User: A proline sits within a helical patch of my target, a DUF1330 domain-containing protein from Alphaproteobacteria. What does a nanobody need to fit there?

Target sequence: MVVHFIARLNNIDADAMQGYQQPTAASITAFNGRYLTNSNTITTLEGKPDCQRVVLLEFPDKKQAMDWYKSRLYAPLLAQRIGATDSHFILVE

Starting nanobody: EVQLVESGGGVVQPGGSLRLSCVASRIDVSNVIMAWYRQTPGNQRDWLATILWGGFTAYADSVKGRFTVSRDNAKNTVYLQMNSLRPEDTALYYCRDSQENYWGQGTLVTVSS

Structure prediction before any mutation:
Amino acid sequence: MVVHFIARLNNIDADAMQGYQQPTAASITAFNGRYLTNSNTITTLEGKPDCQRVVLLEFPDKKQAMDWYKSRLYAPLLAQRIGATDSHFILVE
Amino acid sequence: EVQLVESGGGVVQPGGSLRLSCVASRIDVSNVIMAWYRQTPGNQRDWLATILWGGFTAYADSVKGRFTVSRDNAKNTVYLQMNSLRPEDTALYYCRDSQENYWGQGTLVTVSS
């Protein structure tokens, strides 16, 4: 059963995020994941605006999703993102 | 409710060392992302170091080589070893659970000659 990560990113330090996108995309593919959305064009229809960028990822199952998120391949990129952004990152089954 | 309690701050001379502790309750520090930040008055909190579940660590350039984050799972505690301290390291230091977005109260480090 496919699963999804939803990331909402705020306070993005563009300089600190240099070099994040390409190797992160490669790491997602290595674990059979794919981007559904990666957008900084957000229209708020209800409620208060709450993020600058939304990322949706899809993985074939929870094991592969969590294996990616906890992988040594993603680890330095995960740490970069935490240092460079205020992010909210959840897995939806 | 998660609680994080920082300790170990104090006054130290330039070039000195301190070890900060962050004792966690109601979370298992081995299963979450823990991080250290610092803040000076009127400024945003600056990220310093992160430790992941597998023991991977990362550091801001400003502290790389001088600071070391570590974890003692038996004590449910995260440490920040700070060496070669400089006056610009003077700040209120916080630990954070990045998964649940909990912060501690902070511990003050003053580096002065």
């Amino acid at each position: 059963m496919v699963v999804h990560f939803i990331a909402r990113l705020n306070n993005i330090d563009a300089d600190a995020m240099q070099g994040y996108q390409q190797p992160t995309a490669a790491s997602i593919t290595a674990f059979n994941g794919r981007y559904l959305t990666n957008s900084n064009t957000i229209t708020t229809l209800e409620g208060k605006p709450d993020c600058q960028r939304v990322v949706l990822l899809e993985f074939p199952d929870k094991k592969q999703a969590m294996d990616w998120y906890k992988s040594r391949l993603y680890a330095p990129l995960l740490a970069q993102r935490i240092g460079a952004t205020d992010s909210h990152f959840i897995l939806v089954e | 409710e998660v609680q994080l309690v920082e300790s170990g701050g104090g006054v130290v001379q330039p070039g000195g060392s301190l070890r900060l502790s962050c004792v966690a309750s109601r979370i298992d520090v081995s299963n979450v992302i823990m991080a250290w930040y610092r803040q000076t008055p009127g400024n945003q909190r600056d990220w310093l170091a992160t430790i992941l579940w597998g023991g991977f660590t990362a550091y801001a350039d400003s502290v790389k080589g001088r600071f070391t984050v570590s974890r003692d799972n038996a004590k449910n505690t995260v440490y920040l070893q700070m060496n070669s301290l400089r006056p610009e390291d003077t700040a209120l230091y916080y630990c954070r659970d990045s998964q649940e977005n909990y912060w501690g109260q902070g511990t003050l480090v003053t580096v002065s000659s």

Advisor: That proline is Pro76, numbering sequentially along each chain rather than by an antibody scheme. Initially, the nanobody's CDR2 loop lays Phe56 against the target's Ala75 and Pro76, Leu52 against Ala75 and Leu78, and Trp53 against Tyr69, Lys70 and Leu78. Its CDR1 residue Ile33 meets the target's Leu78 and Ile82, and framework Trp47 covers Gly83. All structures and binding changes here are computed predictions, not experimental observations. Each variant is compared with the working design, the best so far.

User: What does Thr50Val do? This CDR2 threonine only grazes the target's Ile82.

Advisor: Predicted binding is much stronger, and this becomes the working design. Val50 nestles against the target's Ala79 and Ile82. Replacing a hydroxyl with a methyl keeps the shape, and probably suits these nonpolar neighbours better.

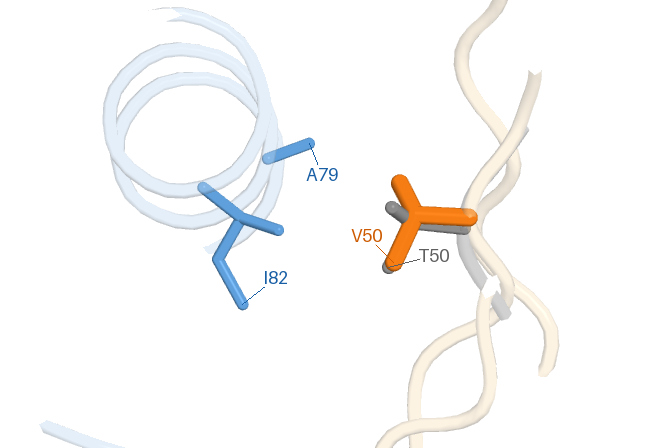
Thr50Val beside Ala79 and Ile82, with the old side chain gray, the new one orange and target residues blue. Dashes in these pictures mark polar contacts in a single prediction; the description keeps to bonds found in a majority of the models.

User: What about Asp28Ile, Val50Thr and Phe56Tyr together? Asp28, in CDR1, has no lasting contact, Val50 meets the target's Ala79 and Ile82, and Phe56 now spans Ala75, Pro76 and Ala79.

Advisor: The combination is expected to hurt. Ile28 stays clear and Tyr56 keeps the ring's contacts, but Thr50 only brushes Ile82. Undoing the valine is the likeliest cause.

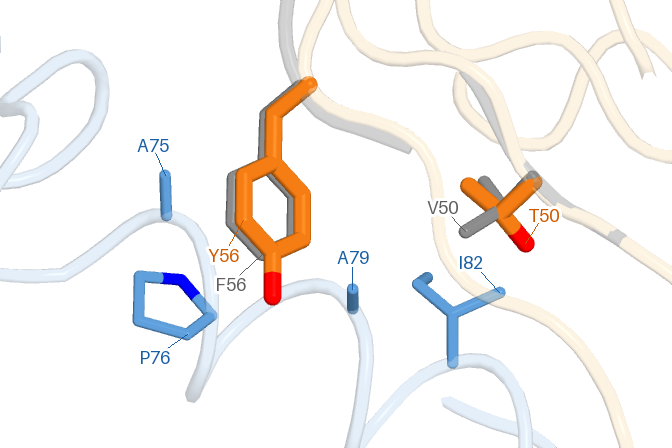
Phe56Tyr and Val50Thr near the target's Ala75, Pro76, Ala79 and Ile82.

User: And Val50Ile, Leu52Ile and Phe56Tyr? Leu52 lies between the other two, against the target's Ala75 and Leu78.

Advisor: This variant is predicted to bind far worse. Both isoleucines retain their predecessors' partners, while Tyr56 loses Ala79. Extra bulk or altered branching may disturb the fit, but no single mutation can be blamed.

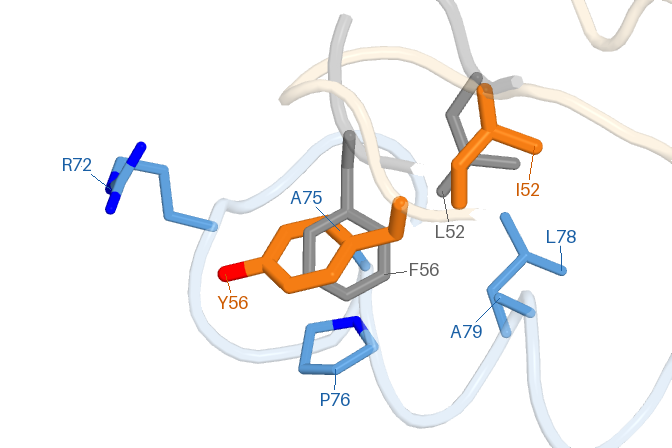
Phe56Tyr and Leu52Ile with the target's Arg72, Ala75, Pro76, Leu78 and Ala79.

User: How do Asp28Thr and Trp53Phe fare? Asp28 is off the interface, and Trp53 touches the target's Tyr69, Lys70 and Leu78.

Advisor: They are expected to enhance affinity, and both join the working design. Thr28 makes no lasting contact, and Phe53 keeps Tyr69 and Lys70 but not Leu78. The smaller ring may settle more easily, though the contacts don't explain the gain and either mutation could be responsible.

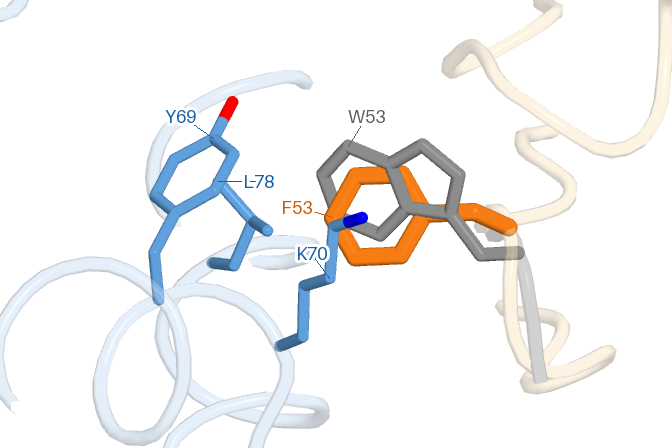
Trp53Phe beside the target's Tyr69, Lys70 and Leu78.

User: What if Leu52Lys puts a charge where leucine meets the target's Ala75 and Leu78?

Advisor: That is predicted to be strongly deleterious. No reliable binding arrangement emerges. Burying a charge among nonpolar side chains would mean shedding water with little compensation, a plausible explanation.

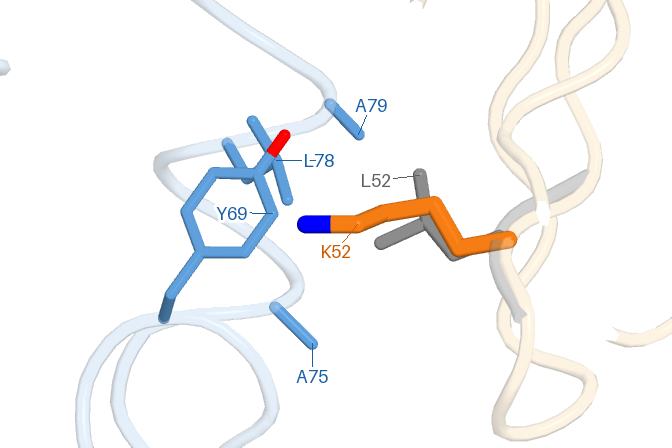
Leu52Lys, laid onto the earlier design's pose, near the target's Tyr69, Ala75, Leu78 and Ala79.

User: Then Leu52Met with Phe56Leu? The existing residues share the target's Ala75, with Leu52 also reaching Leu78, and Phe56 reaching Pro76 and Ala79.

Advisor: Predicted binding is much weaker, and the nanobody cannot be placed with confidence. Both replacements are hydrophobic, so shape presumably matters too: methionine is more flexible, and leucine lacks a flat face.

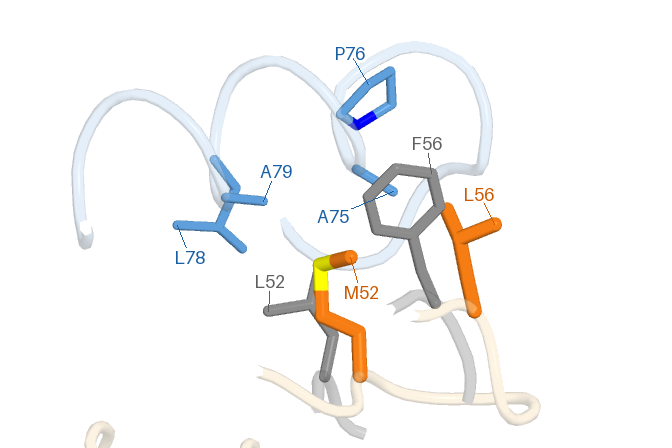
Leu52Met and Phe56Leu by the target's Ala75, Pro76, Leu78 and Ala79.

User: How does Leu52Tyr alone change that contact with the target's Ala75 and Leu78?

Advisor: It is expected to reduce affinity sharply. Tyr52 hydrogen-bonds to the target's backbone at Tyr69, Lys70 and Ser71 and leans on Lys70 and Ala75, but leaves Leu78. The nanobody's Ile33 gains Tyr69, while its Phe56 loses Ala79. The new bonds apparently cannot repay the disrupted nonpolar fit.

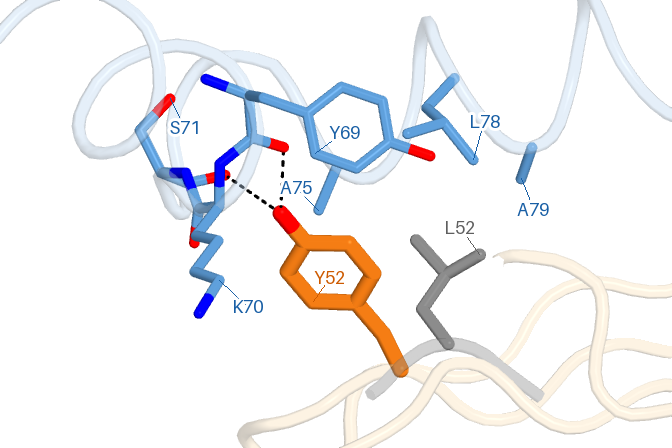
Leu52Tyr among the target's Tyr69, Lys70, Ser71, Ala75, Leu78 and Ala79.

User: What about Phe53Tyr, on the ring touching the target's Tyr69 and Lys70?

Advisor: It is predicted to bind worse. Tyr53 has the same partners, so the contacts offer no explanation. Perhaps the hydroxyl loses water without finding a hydrogen bond.

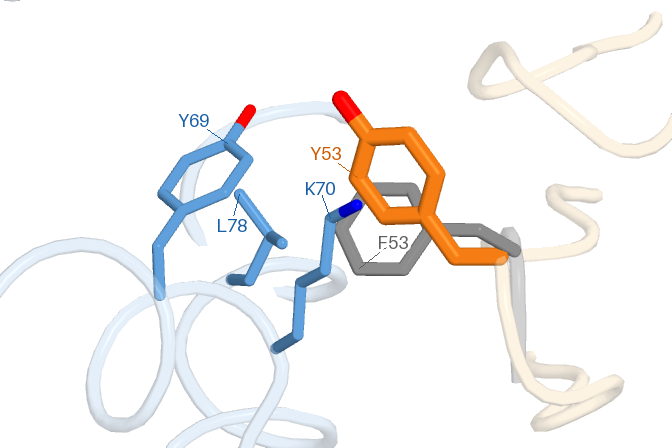
Phe53Tyr next to the target's Tyr69, Lys70 and Leu78.

User: Suppose Val50Thr and Phe53Trp restore the original residues, where valine meets the target's Ala79 and Ile82 and phenylalanine meets Tyr69 and Lys70.

Advisor: The pair is expected to hurt badly, and the modelled complex becomes uncertain. Losing valine's nonpolar contact probably contributes, while tryptophan's share cannot be separated.

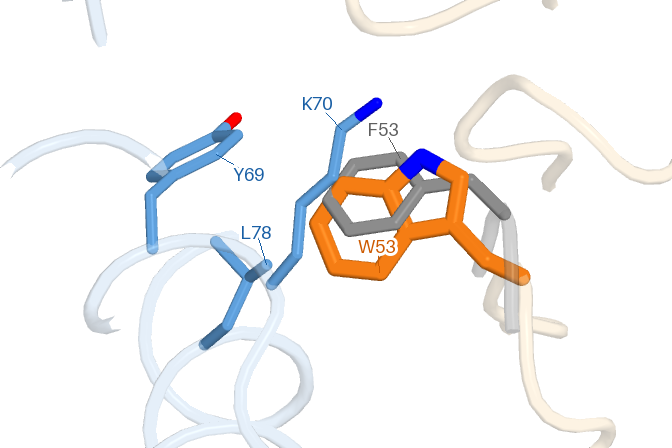
Phe53Trp with the target's Tyr69, Lys70 and Leu78.

User: And Val50Ile with Phe56Tyr, leaving Leu52 alone? Val50 touches the target's Ala79 and Ile82, and Phe56 covers Ala75, Pro76 and Ala79.

Advisor: Predicted binding is far weaker, although both new residues keep those partners. Isoleucine's extra carbon might crowd the helix, but the contacts don't reveal the cause.

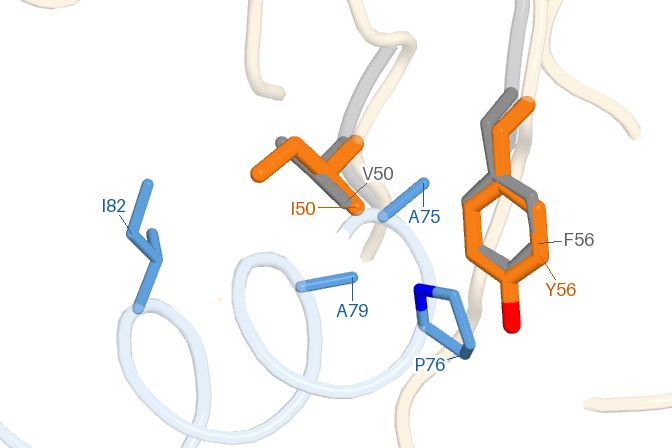
Phe56Tyr and Val50Ile against the target's Ala75, Pro76, Ala79 and Ile82.

User: What of Leu52Trp with Phe56Leu, replacing the leucine on the target's Ala75 and Leu78 and the ring over Pro76?

Advisor: This is predicted to be highly deleterious, with no dependable docking geometry. Tryptophan may be too large for leucine's space, and removing the neighbouring ring could add to the loss.

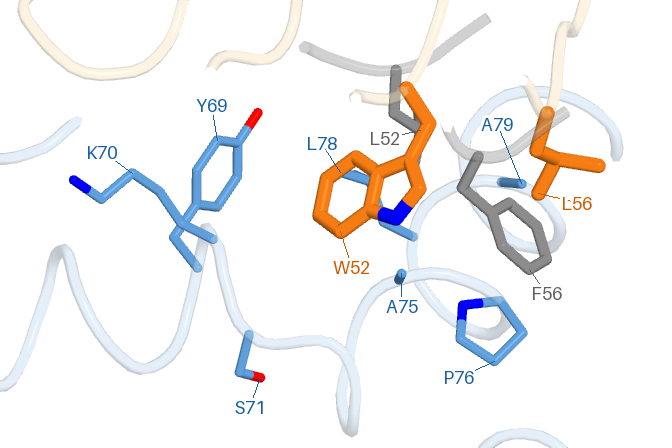
Leu52Trp and Phe56Leu near the target's Tyr69, Lys70, Ser71, Ala75, Pro76, Leu78 and Ala79.

User: In CDR1, Ile33 now touches only the target's Leu78. What does Ile33Val do?

Advisor: It is expected to reduce affinity. Val33 contacts Ile82 instead of Leu78, suggesting that isoleucine's extra reach is useful.

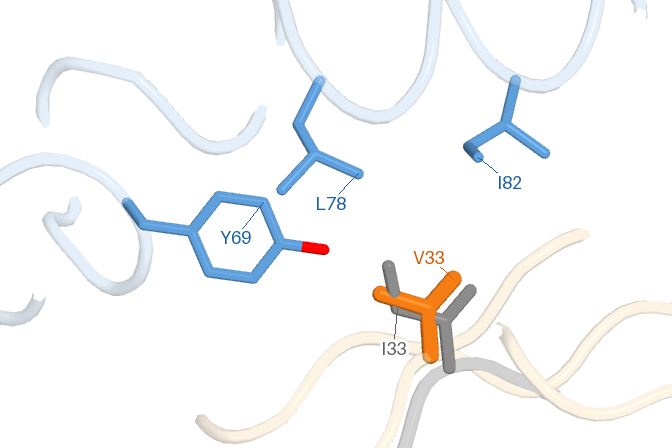
Ile33Val beside the target's Tyr69, Leu78 and Ile82.

User: And Ile33Asp, at that same contact with the target's Leu78?

Advisor: The variant is predicted to bind much worse, and its position on the target is unresolved. A short, charged side chain is probably a poor partner for leucine's hydrocarbon surface.

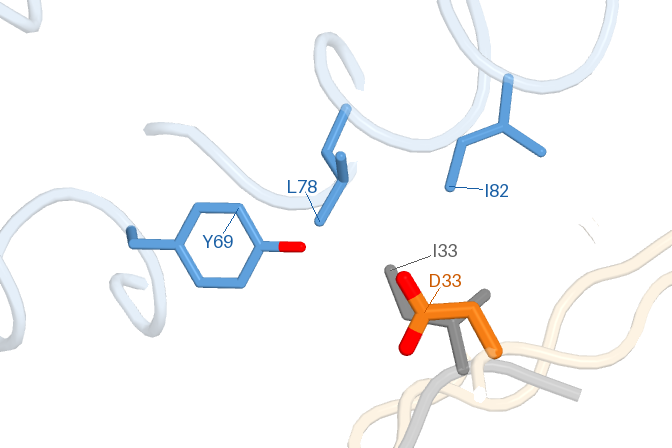
Ile33Asp near the target's Tyr69, Leu78 and Ile82.

User: Ala58, in CDR2, just skims the target's Ala79. What happens with Ala58Gly?

Advisor: It is predicted to be roughly neutral, so the working design keeps alanine. Gly58 stays marginally in touch with Ala79, and the methyl seems to contribute little.

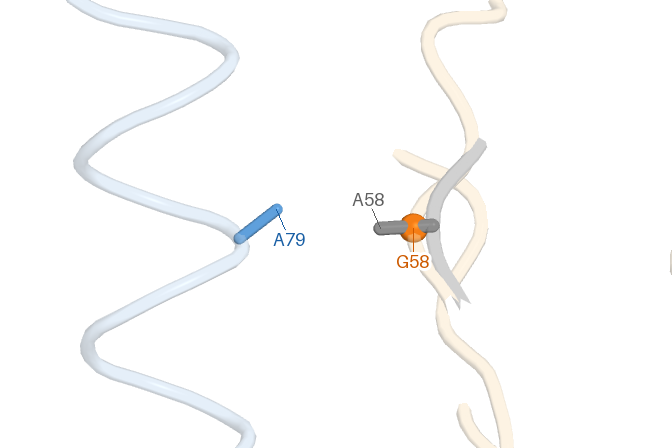
Ala58Gly beside the target's Ala79.

User: How about Ile33Val with Phe56Thr? Ile33 meets the target's Leu78, and Phe56 covers Ala75, Pro76 and Ala79.

Advisor: Predicted binding is much weaker, with no trustworthy placement. Valine alone brings a smaller predicted loss, so exchanging the broad ring for a small polar residue probably adds to the damage.

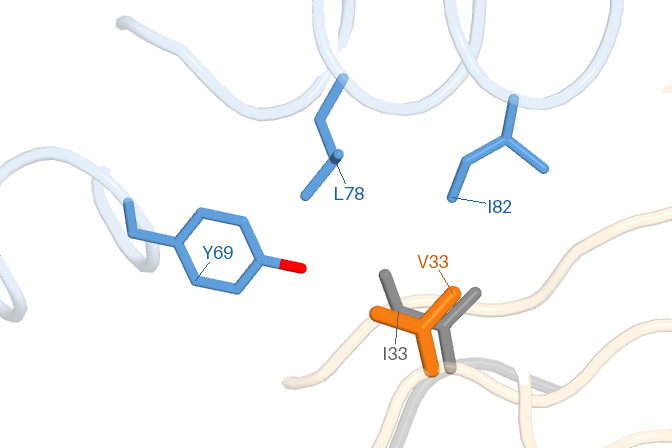
Ile33Val with the target's Tyr69, Leu78 and Ile82.

User: What about Asn31Glu, Phe56Tyr and Ser98His? Asn31 in CDR1 and Ser98 in CDR3 lack lasting contacts, while Phe56 lies over the target's Ala75, Pro76 and Ala79.

Advisor: Together they are expected to help, and all three enter the working design. Glu31 stays off the target, Tyr56 preserves the ring's contacts, and His98 reaches the target's Ile82. That added contact could explain the gain, though it isn't isolated. Tyrosine is evidently tolerable at 56, which points suspicion at its companion mutations in the earlier losses.

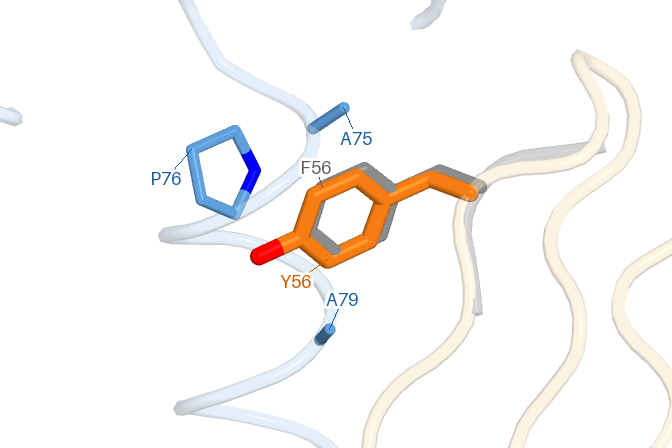
Phe56Tyr over the target's Ala75, Pro76 and Ala79.

User: From there, what do Phe53Tyr and Tyr56Pro do? Phe53 now touches the target's Tyr69, Lys70 and Leu78, and Tyr56 spans Ala75, Pro76 and Ala79.

Advisor: They are expected to reduce affinity greatly. Tyr53 retains only Lys70, and Pro56 only Ala75. Proline covers less surface and may bend the loop, likely compounding the cost of tyrosine at 53.

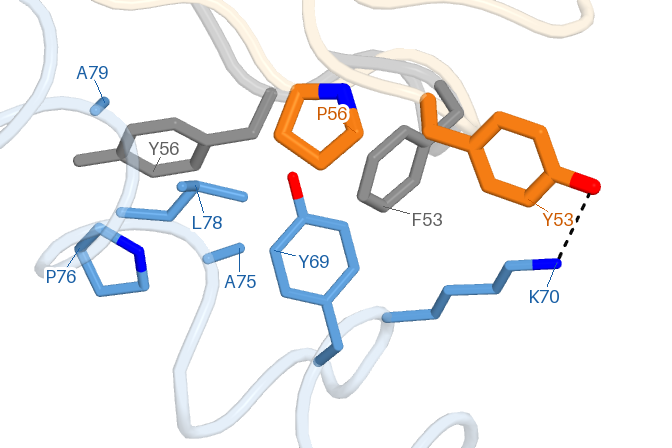
Phe53Tyr and Tyr56Pro with the target's Tyr69, Lys70, Ala75, Pro76, Leu78 and Ala79.

User: And Val50Met, Leu52Tyr and His98Tyr? Val50 meets the target's Ala79 and Ile82, Leu52 meets Ala75 and Leu78, and His98 meets Ile82.

Advisor: This variant is predicted to bind far worse, and no convincing complex forms. All three side chains grow, so crowding is plausible. Leu52Tyr alone carries a large predicted penalty, leaving the other two hard to judge.

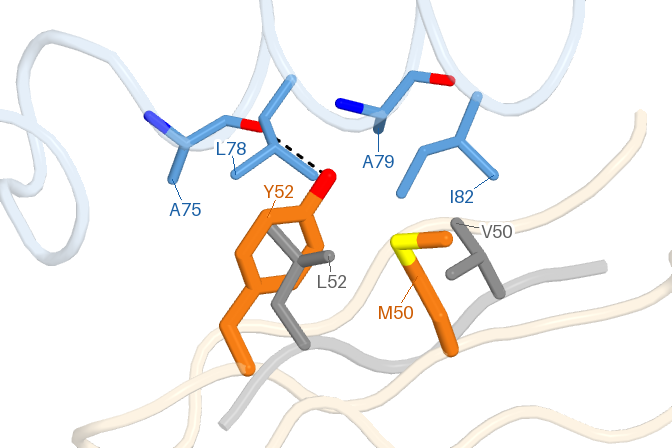
Leu52Tyr and Val50Met by the target's Ala75, Leu78, Ala79 and Ile82.

User: What about Phe53Trp, Tyr56Gly and Ala58Gly? Phe53 touches the target's Tyr69, Lys70 and Leu78, Tyr56 covers Ala75, Pro76 and Ala79, and Ala58 grazes Ala79.

Advisor: The set is predicted to be strongly deleterious. Trp53 and Gly58 keep their predecessors' contacts, but Gly56 has no lasting hold on the target. Losing that ring is the likeliest cause, and two glycines may also loosen the loop.

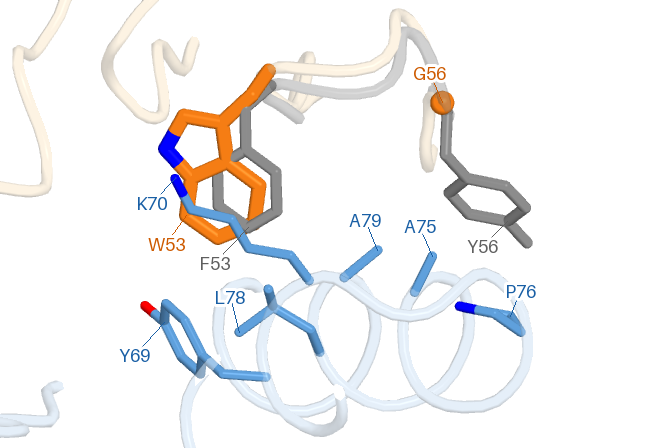
Phe53Trp and Tyr56Gly near the target's Tyr69, Lys70, Ala75, Pro76, Leu78 and Ala79.

User: Which design comes out best overall?

Advisor: The one carrying Asp28Thr, Asn31Glu, Thr50Val, Trp53Phe, Phe56Tyr and Ser98His. Its predicted binding is much stronger than the starting nanobody's, and its interface is modelled with confidence.

Final sequence: EVQLVESGGGVVQPGGSLRLSCVASRITVSEVIMAWYRQTPGNQRDWLAVILFGGYTAYADSVKGRFTVSRDNAKNTVYLQMNSLRPEDTALYYCRDHQENYWGQGTLVTVSS

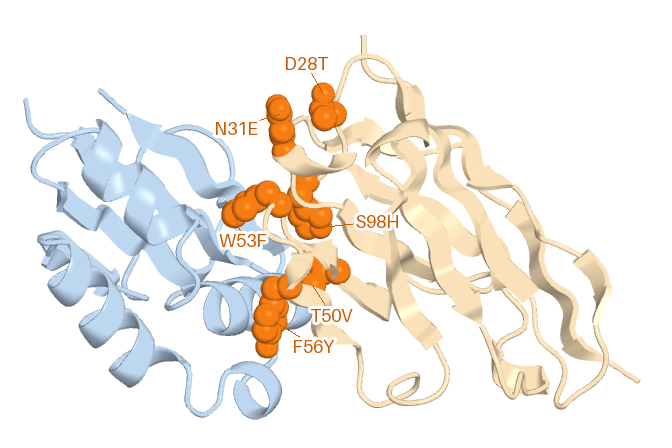
The whole final complex, with the target pale blue, the nanobody pale orange and side chains that differ from the start as orange spheres.

User: So what does this target want from a binder?

Advisor: The predictions favor closely fitted, mostly nonpolar side chains against its helices, supplied chiefly by CDR2. They favor valine at nanobody position 50 against the target's Ala79 and Ile82, leucine at 52 against Ala75 and Leu78, and isoleucine at 33 against Leu78. Two rings extend the contact: phenylalanine at 53 beside the target's Tyr69 and Lys70, and tyrosine or phenylalanine at 56 across Ala75, Pro76 and Ala79. The nanobody's His98 may add support at Ile82, while its Trp47, never varied, covers Gly83.

The predictions disfavor charge at 33 or 52, shortening 33, and a hydroxyl at 50 or 53. Every variant that enlarges Val50, replaces Leu52 or removes the aromatic ring at 56 is also predicted to bind far worse, though many carry other mutations. Here, preserving the nonpolar fit appears to matter more than adding bulk or hydrogen bonds.